An arginine on one helix of the target, a TlpA family protein disulfide reductase from a Gemmatimonadota bacterium, was the most distinctive residue of this binding site. A strand, a loop and a helix of the starting 72-residue minibinder all converged on it. The structures and outcomes described here were predicted by computation, and none was tested in the laboratory.

Target sequence: MNSLGQLQGKVVLLDFWATWCNPCVAKMPYVAEMYERYRDQGFIVIGLHAAYMADNLDDFVSQHDYAFPIALDTGETYRRYGLDSGGPIPHYILIDRDNRIALVNDLPTEDQIKALLQAGN

Starting binder sequence: RLRRWRGRKVAEIEVSANDDGFRLRITVYRNPETGILEISMDDDSADGLSDEAERIVARALREAIALALAAQ

A model of the two together, with the target as the first chain:
């Protein structure tokens, strides 16, 4: 790096979900739209599927064409970001460009995503 | 007779925080047939990590995800 403040991280949305969670699935088209709209501006999304009852994940993904990546969470990643071993899904974590958690649990609004993308100017 | 195949390893990041005994390994696999990732996080830390350790975990996870996406 040849000047101060020129290095920028990505804004990351962690989407904790499962195929058996109807409220989670209902929100996925919105999450996909936000990803498609902002991916070229440094917005990363990953859908972290619970390891519990994941047998239908492959079929579910084949039947839906959501643009953002899907991952099976076999390492209990939700414990690090959900902070609640019994907590309900859907659960969202928005991480700013400086690795700080900006939003916990609530589905981020488009304005909240845009604000974090602009804050790293 | 094969059981579930997690795919090929596409990222692996190890981090530790100073001398407090915290160690973390994040491994990402990608199933080339489905494109689905698998994220495994293996650590020996107790619950209740410090705020600094939690930021280190967030950075490591972000880097592992970014590497896995670049490999696709």
């Amino acid at each position: 790096m040849n000047s101060l403040g020129q290095l920028q991280g990505k804004v990351v949305l962690l989407d904790f979900w499962a195929t058996w969670c109807n409220p989670c699935v209902a929100k996925m088209p919105y999450v996909a739209e936000m990803y498609e709209r902002y991916r070229d501006q440094g917005f990363i999304v990953i859908g972290l599927h619970a390891a519990y009852m994941a047998d239908n994940l492959d079929d579910f993904v084949s039947q839906h064409d959501y643009a953002f990546p899907i991952a099976l969470d076999t390492g209990e990643t939700y414990r690090r970001y959900g902070l609640d071993s019994g907590g309900p899904i859907p659960h969202y974590i928005l991480i700013d460009r400086d690795n700080r958690i900006a939003l916990v649990n609530d589905l981020p609004t488009e304005d909240q995503i845009k604000a974090l993308l602009q804050a790293g100017n | 007779r094969l059981r579930r195949w997690r795919g090929r390893k596409v990222a692996e990041i190890e981090v530790s925080a100073n001398d407090d005994g915290f160690r973390l390994r994040i491994t990402v696999y990608r199933n080339p047939e489905t494109g689905i990732l698998e994220i495994s996080m293996d650590d020996d830390s107790a619950d209740g990590l410090s705020d600094e350790a939690e930021r280190i975990v967030a950075r490591a996870l972000r880097e592992a995800i970014a590497l896995a996406l670049a490999a696709q």

That arginine, R80, lay near an exposed stretch of target backbone running from I70 to G75, which paired with the binder's third strand. The binder's helix covered a nonpolar surface that included target V12, L14, I46, Y81 and I95. Each candidate was made from the running best, initially the starting design, and compared with it.

## Candidate 1: I36T

The replacement I36T, in the binder's third strand, was inferior by the score. Isoleucine had rested against L57, D58 and V61 on a target helix. The candidate could not be placed reliably on the target, but the smaller, more polar threonine probably covered this patch less well.

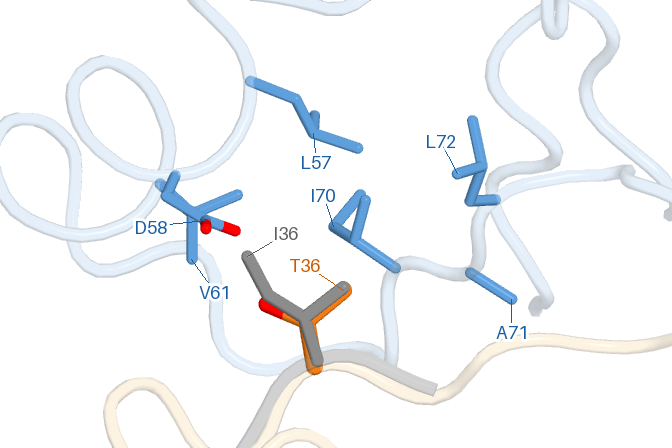
Binder I36T beside target L57, D58 and V61, with the old side chain gray, the new one orange and target residues blue. Only one of the repeated predictions is pictured each time, with dashes for its possible hydrogen bonds; the discussion ignores those that don't recur across predictions.

## Candidate 2: S45E, A58F, L61R

With S45E in a binder loop and A58F and L61R in the helix, predicted affinity decreased. Binder S45 had hydrogen-bonded to target R80, A58 had touched I95, and L61 had lain against L14 and Y81. No dependable binding geometry emerged. A bulky ring at 58 or a charge on the nonpolar surface at 61 could have been responsible, although the effects were not separated.

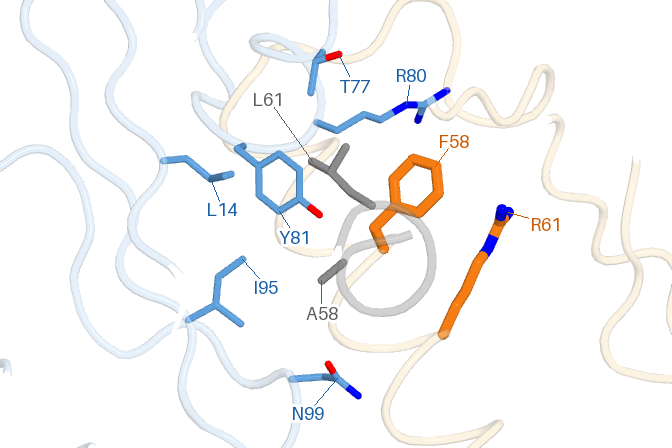
Binder A58F and L61R, overlaid on the earlier design's pose, with target L14, Y81 and I95.

## Candidate 3: R62N

R62N, in the binder helix, also decreased predicted affinity. The arginine had contacted target V12 and hydrogen-bonded to N99 and the backbone of K10 and R97. Asparagine can donate hydrogen bonds too, but it presumably lacked the reach. Its own contacts remained uncertain.

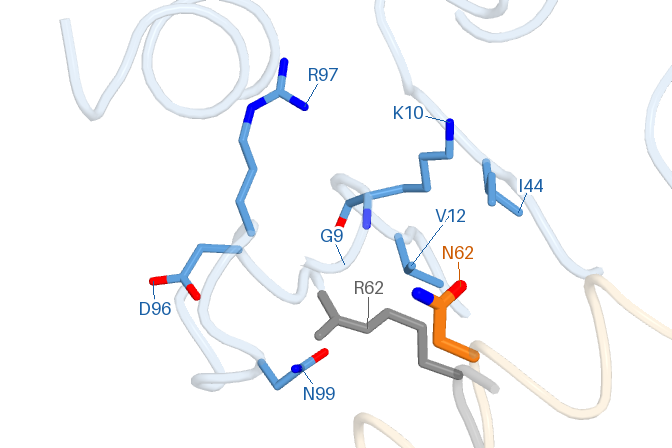
Binder R62N among target K10, V12, R97 and N99.

## Candidate 4: I65T

The helix replacement I65T gave a candidate that was inferior by the score. Binder I65 had met target I46 in a hydrocarbon contact. Threonine kept the branched shape but brought less nonpolar surface and a hydroxyl that is costly to bury. This was a plausible cause, though the modelled complex was too uncertain to confirm it.

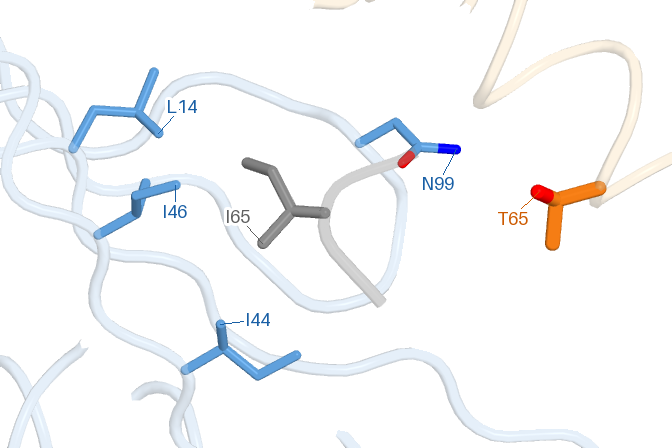
Binder I65T, superimposed on the earlier design's pose, near target L14, I44 and I46.

## Candidate 5: L37M, I39H, L69T

Predicted affinity decreased sharply when L37M and I39H in the third strand were combined with L69T in the helix. Binder L37 had made backbone hydrogen bonds with target I70 and L72, and I39 with L72, T74 and G75. Both side chains had touched target A71, while binder L69 had touched P69.

The candidate had no well-defined placement. A polar ring at 39 may have disturbed the packing that supported the paired strands, but either of the other replacements could have contributed.

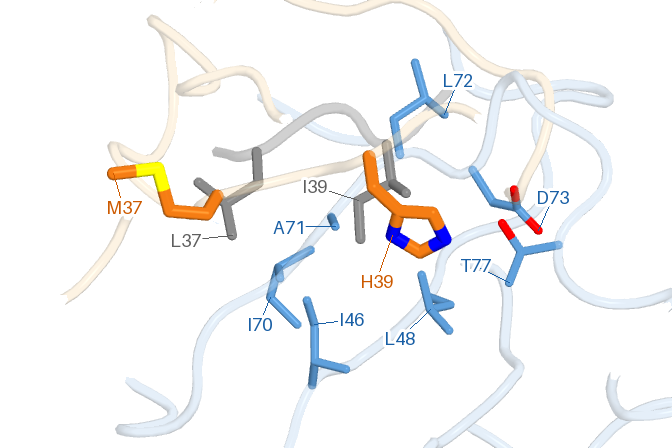
Binder L37M and I39H, laid onto the earlier design's pose, with target I46, I70, A71 and L72.

## Candidate 6: L69A

L69A, near the end of the binder helix, was inferior by the score. Leucine had leaned on the ring of target P69. The new contacts could not be assigned, but alanine's methyl group was probably too short to serve the same purpose.

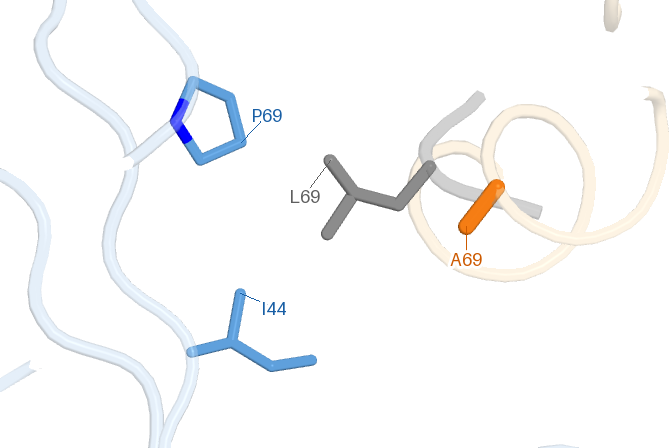
Binder L69A with target I44 and P69.

## Candidate 7: R62L

Predicted affinity decreased with the helix replacement R62L, and no trustworthy complex was obtained. Leucine might have packed against target V12, but its side chain could not reproduce arginine's hydrogen bonds. Together with R62N, this suggested that the position benefited from length and hydrogen-bonding ability in combination. The starting design remained the running best.

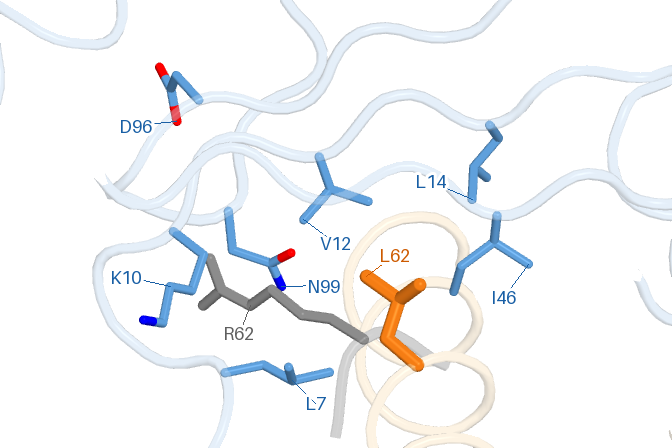
Binder R62L near target K10, V12, L14 and N99.

## Candidate 8: E54D

The replacement E54D, in the binder helix, was superior by the score. Glutamate had only grazed target R80, whereas aspartate formed a salt bridge with it. Since the charge was unchanged, the likely explanation was geometric: a side chain shorter by one methylene placed the carboxylate more favorably. This candidate became the running best.

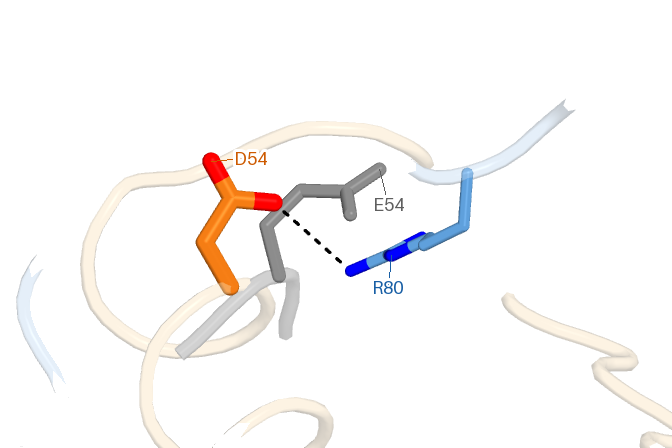
Binder E54D beside target R80.

## Candidate 9: A66V

With A66V, farther along the helix, predicted affinity increased. Alanine had made no persistent contact with the target, and valine just brushed target I44. A little more nonpolar surface may have been buried, though so light a contact explained the gain only weakly. V66 was carried forward with D54.

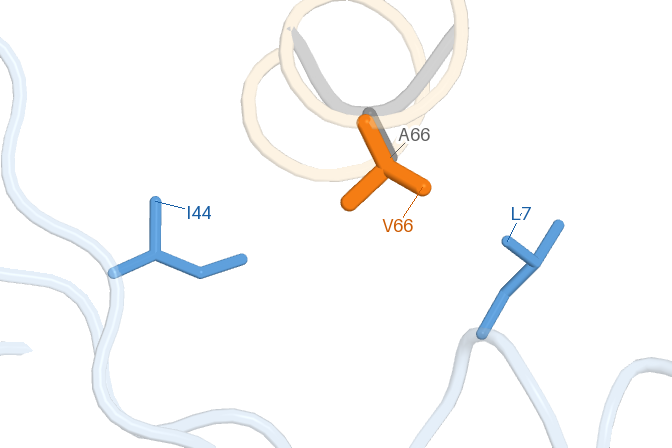
Binder A66V with target L7 and I44.

## Candidate 10: M41L, D43E, S45G

The candidate combining M41L and D43E in the third strand with S45G in the following loop was superior by the score. Binder L41 kept methionine's contact with target T77 and added backbone hydrogen bonding to E76. E43 retained the salt bridge to target R80. Position 45 had no lasting target contact in either the running best or the candidate.

Elsewhere, binder I39 gained contact with target I46, and the backbone of binder G48 hydrogen-bonded to R80. The strand and loop had apparently settled into a closer fit, though no single replacement could be credited. All three entered the running best.

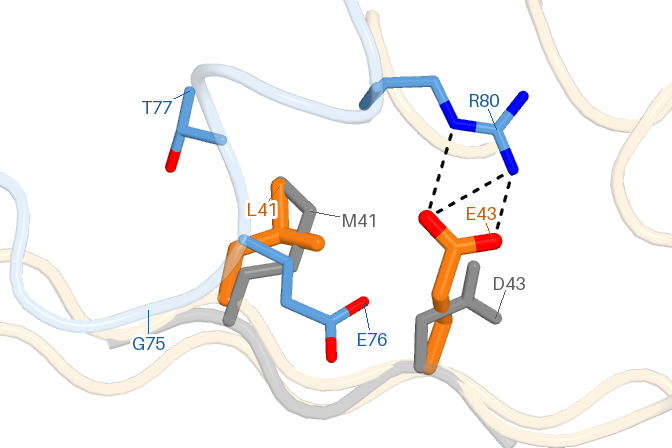
Binder M41L and D43E alongside target G75, E76, T77 and R80.

## Candidate 11: R3K, L37Q, D54Q

R3K in an early loop, L37Q in the third strand and D54Q in the helix together decreased predicted affinity greatly. Binder R3 had scarcely reached target D58, but L37 had paired with the target strand and covered A71, and D54 had bridged to R80. The binder's new position was unresolved. Added polarity at 37 and lost charge at 54 were the likelier causes.

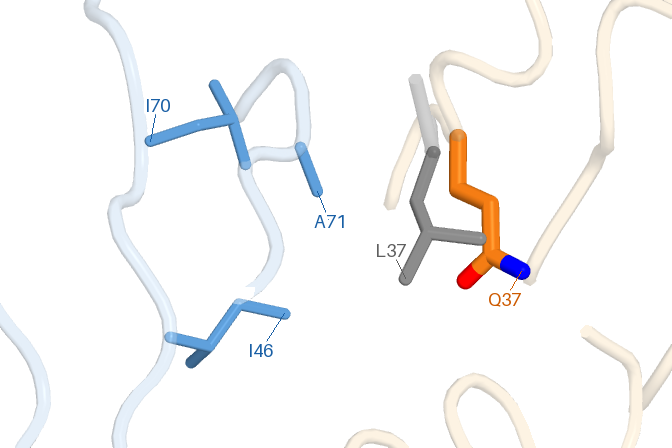
Binder L37Q near target I46, I70 and A71.

## Candidate 12: I36L, L41M, E43D

Three strand replacements, I36L, L41M and E43D, made a candidate that was far inferior by the score. Binder L36 still touched target L57, D58 and V61, and D43 still formed a salt bridge with R80. M41 contacted target T77 and R80 but lost the backbone pairing with E76, and the bond from binder G48 to R80 disappeared.

Binder R62 gained contacts with target G9 and the K10 backbone. Restoring the original residues at 41 and 43 may have undone the closer fit of candidate 10, but I36L could also have carried a cost.

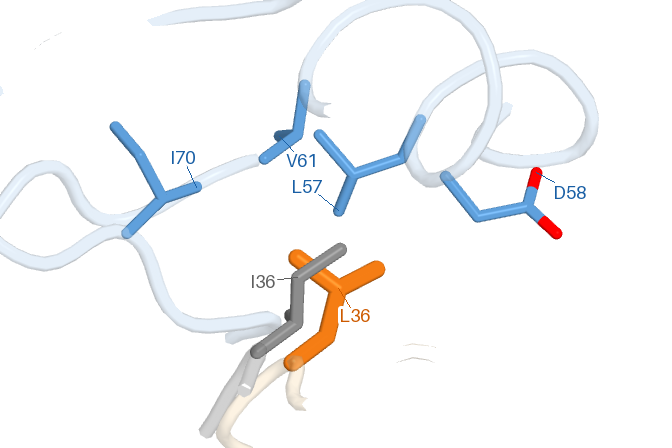
Binder I36L with target L57, D58, V61 and I70.

## Candidate 13: D54H, L61I, L69A

A large decrease in predicted affinity followed the helix replacements D54H, L61I and L69A. Binder D54 had paired with target R80, L61 had covered L14 and Y81, and L69 had met P69. The prediction gave no firm picture of their successors. L69A had already been unfavorable alone, and losing the acid at 54 or branching closer to the helix backbone at 61 may have added to the penalty.

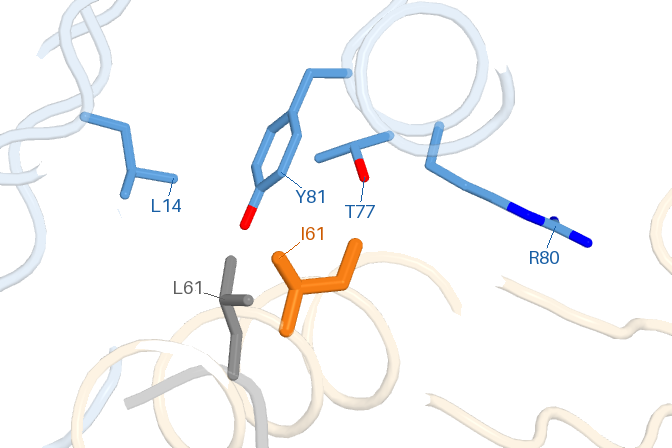
Binder L61I among target L14, T77, R80 and Y81.

## Candidate 14: I36L, E43D, A53G

Combining I36L and E43D in the strand with A53G in the helix was far inferior by the score. Each altered position kept its target partners, including the glancing contact between position 53 and R80. However, binder I39 lost target I46 and G48 lost its bond to R80, while R62 gained hydrogen bonds to the backbone of target K10 and D96.

Candidates 12 and 14 shared I36L, E43D and the loss of the G48 bond. The longer acid at 43 may have helped align target R80 with the binder loop, but neither shared replacement was tried alone, and glycine could also have destabilized the helix.

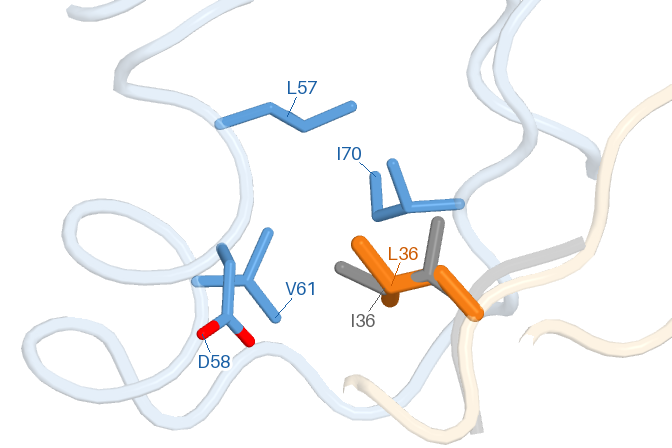
Binder I36L next to target L57, D58, V61 and I70.

## Candidate 15: A17L

A17L, in the binder's first strand, left predicted affinity essentially unchanged. Neither alanine nor leucine engaged the target consistently, as expected of a position outside the interface. The replacement was not retained.

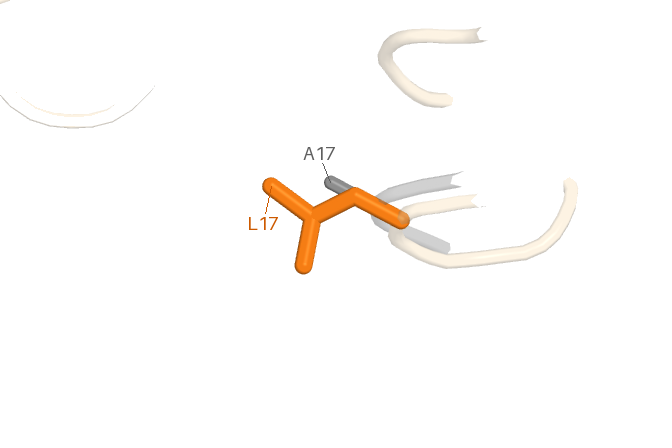
Binder A17L, with no target residue near enough to be drawn.

## Candidate 16: R1M, E38N, I39E

Predicted affinity decreased steeply with R1M at the binder's amino terminus and E38N and I39E in the third strand. Position 1 made no sustained target contact before or after, and N38 preserved the packing and hydrogen bonding with target T74.

Binder E39 kept backbone bonds to target L72 and T74 and gained a hydrogen bond to T77. However, it lost the bond to G75 and the packing on I46 and A71, and it placed a negative charge near target D73. Lost nonpolar contact and charge repulsion at 39 thus offered the most plausible explanation. Elsewhere, binder R55 lost contact with target R100, while A53 and R62 gained hydrogen bonds to target R80 and K10, respectively. The running best was kept.

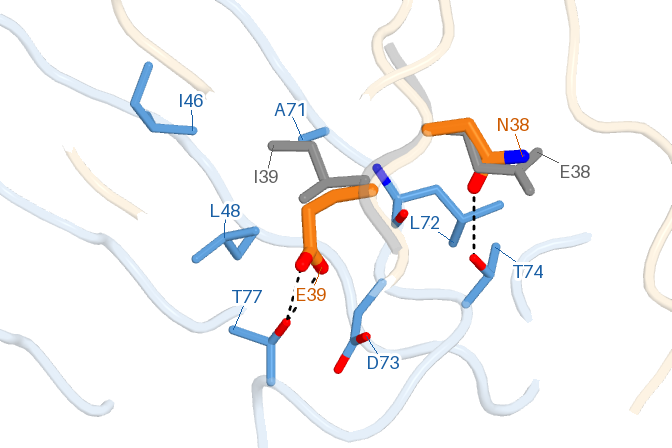
Binder E38N and I39E with target I46, A71, D73, T74 and T77.

## The final design and the site

The overall best design carried M41L, D43E, S45G, E54D and A66V. It was far superior to the start by the score, and its interface was predicted with confidence.

Final binder sequence: RLRRWRGRKVAEIEVSANDDGFRLRITVYRNPETGILEISLDEDGADGLSDEADRIVARALREAIVLALAAQ

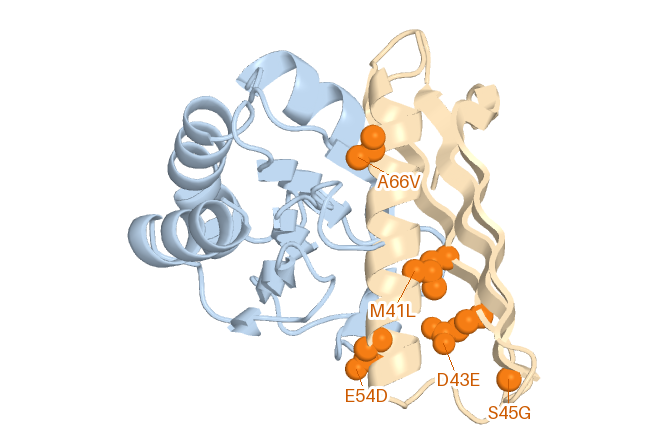
The final complex, with the target pale blue, the binder pale orange and the side chains that differ from the start as orange spheres.

The predictions favored a binder strand paired with the target backbone from I70 to E76 and supported by nonpolar side chains: I36 against target L57 and V61, L37 and I39 over A71, and L41 on T77. Around target R80 they favored acids of suitable length, with aspartate at binder position 54 and, less certainly, glutamate at 43, accompanied by a backbone hydrogen bond from G48.

Along the binder helix, they favored aliphatic residues at 61, 65 and 69, facing target L14, I46 and P69, together with valine at 66 and a long hydrogen-bonding arginine at 62. Single replacements argued against threonine at 36 or 65, alanine at 69, and asparagine or leucine at 62. Combined replacements argued more tentatively against polar or charged side chains at 37, 39 and 61, particularly an acid at 39 beside target D73.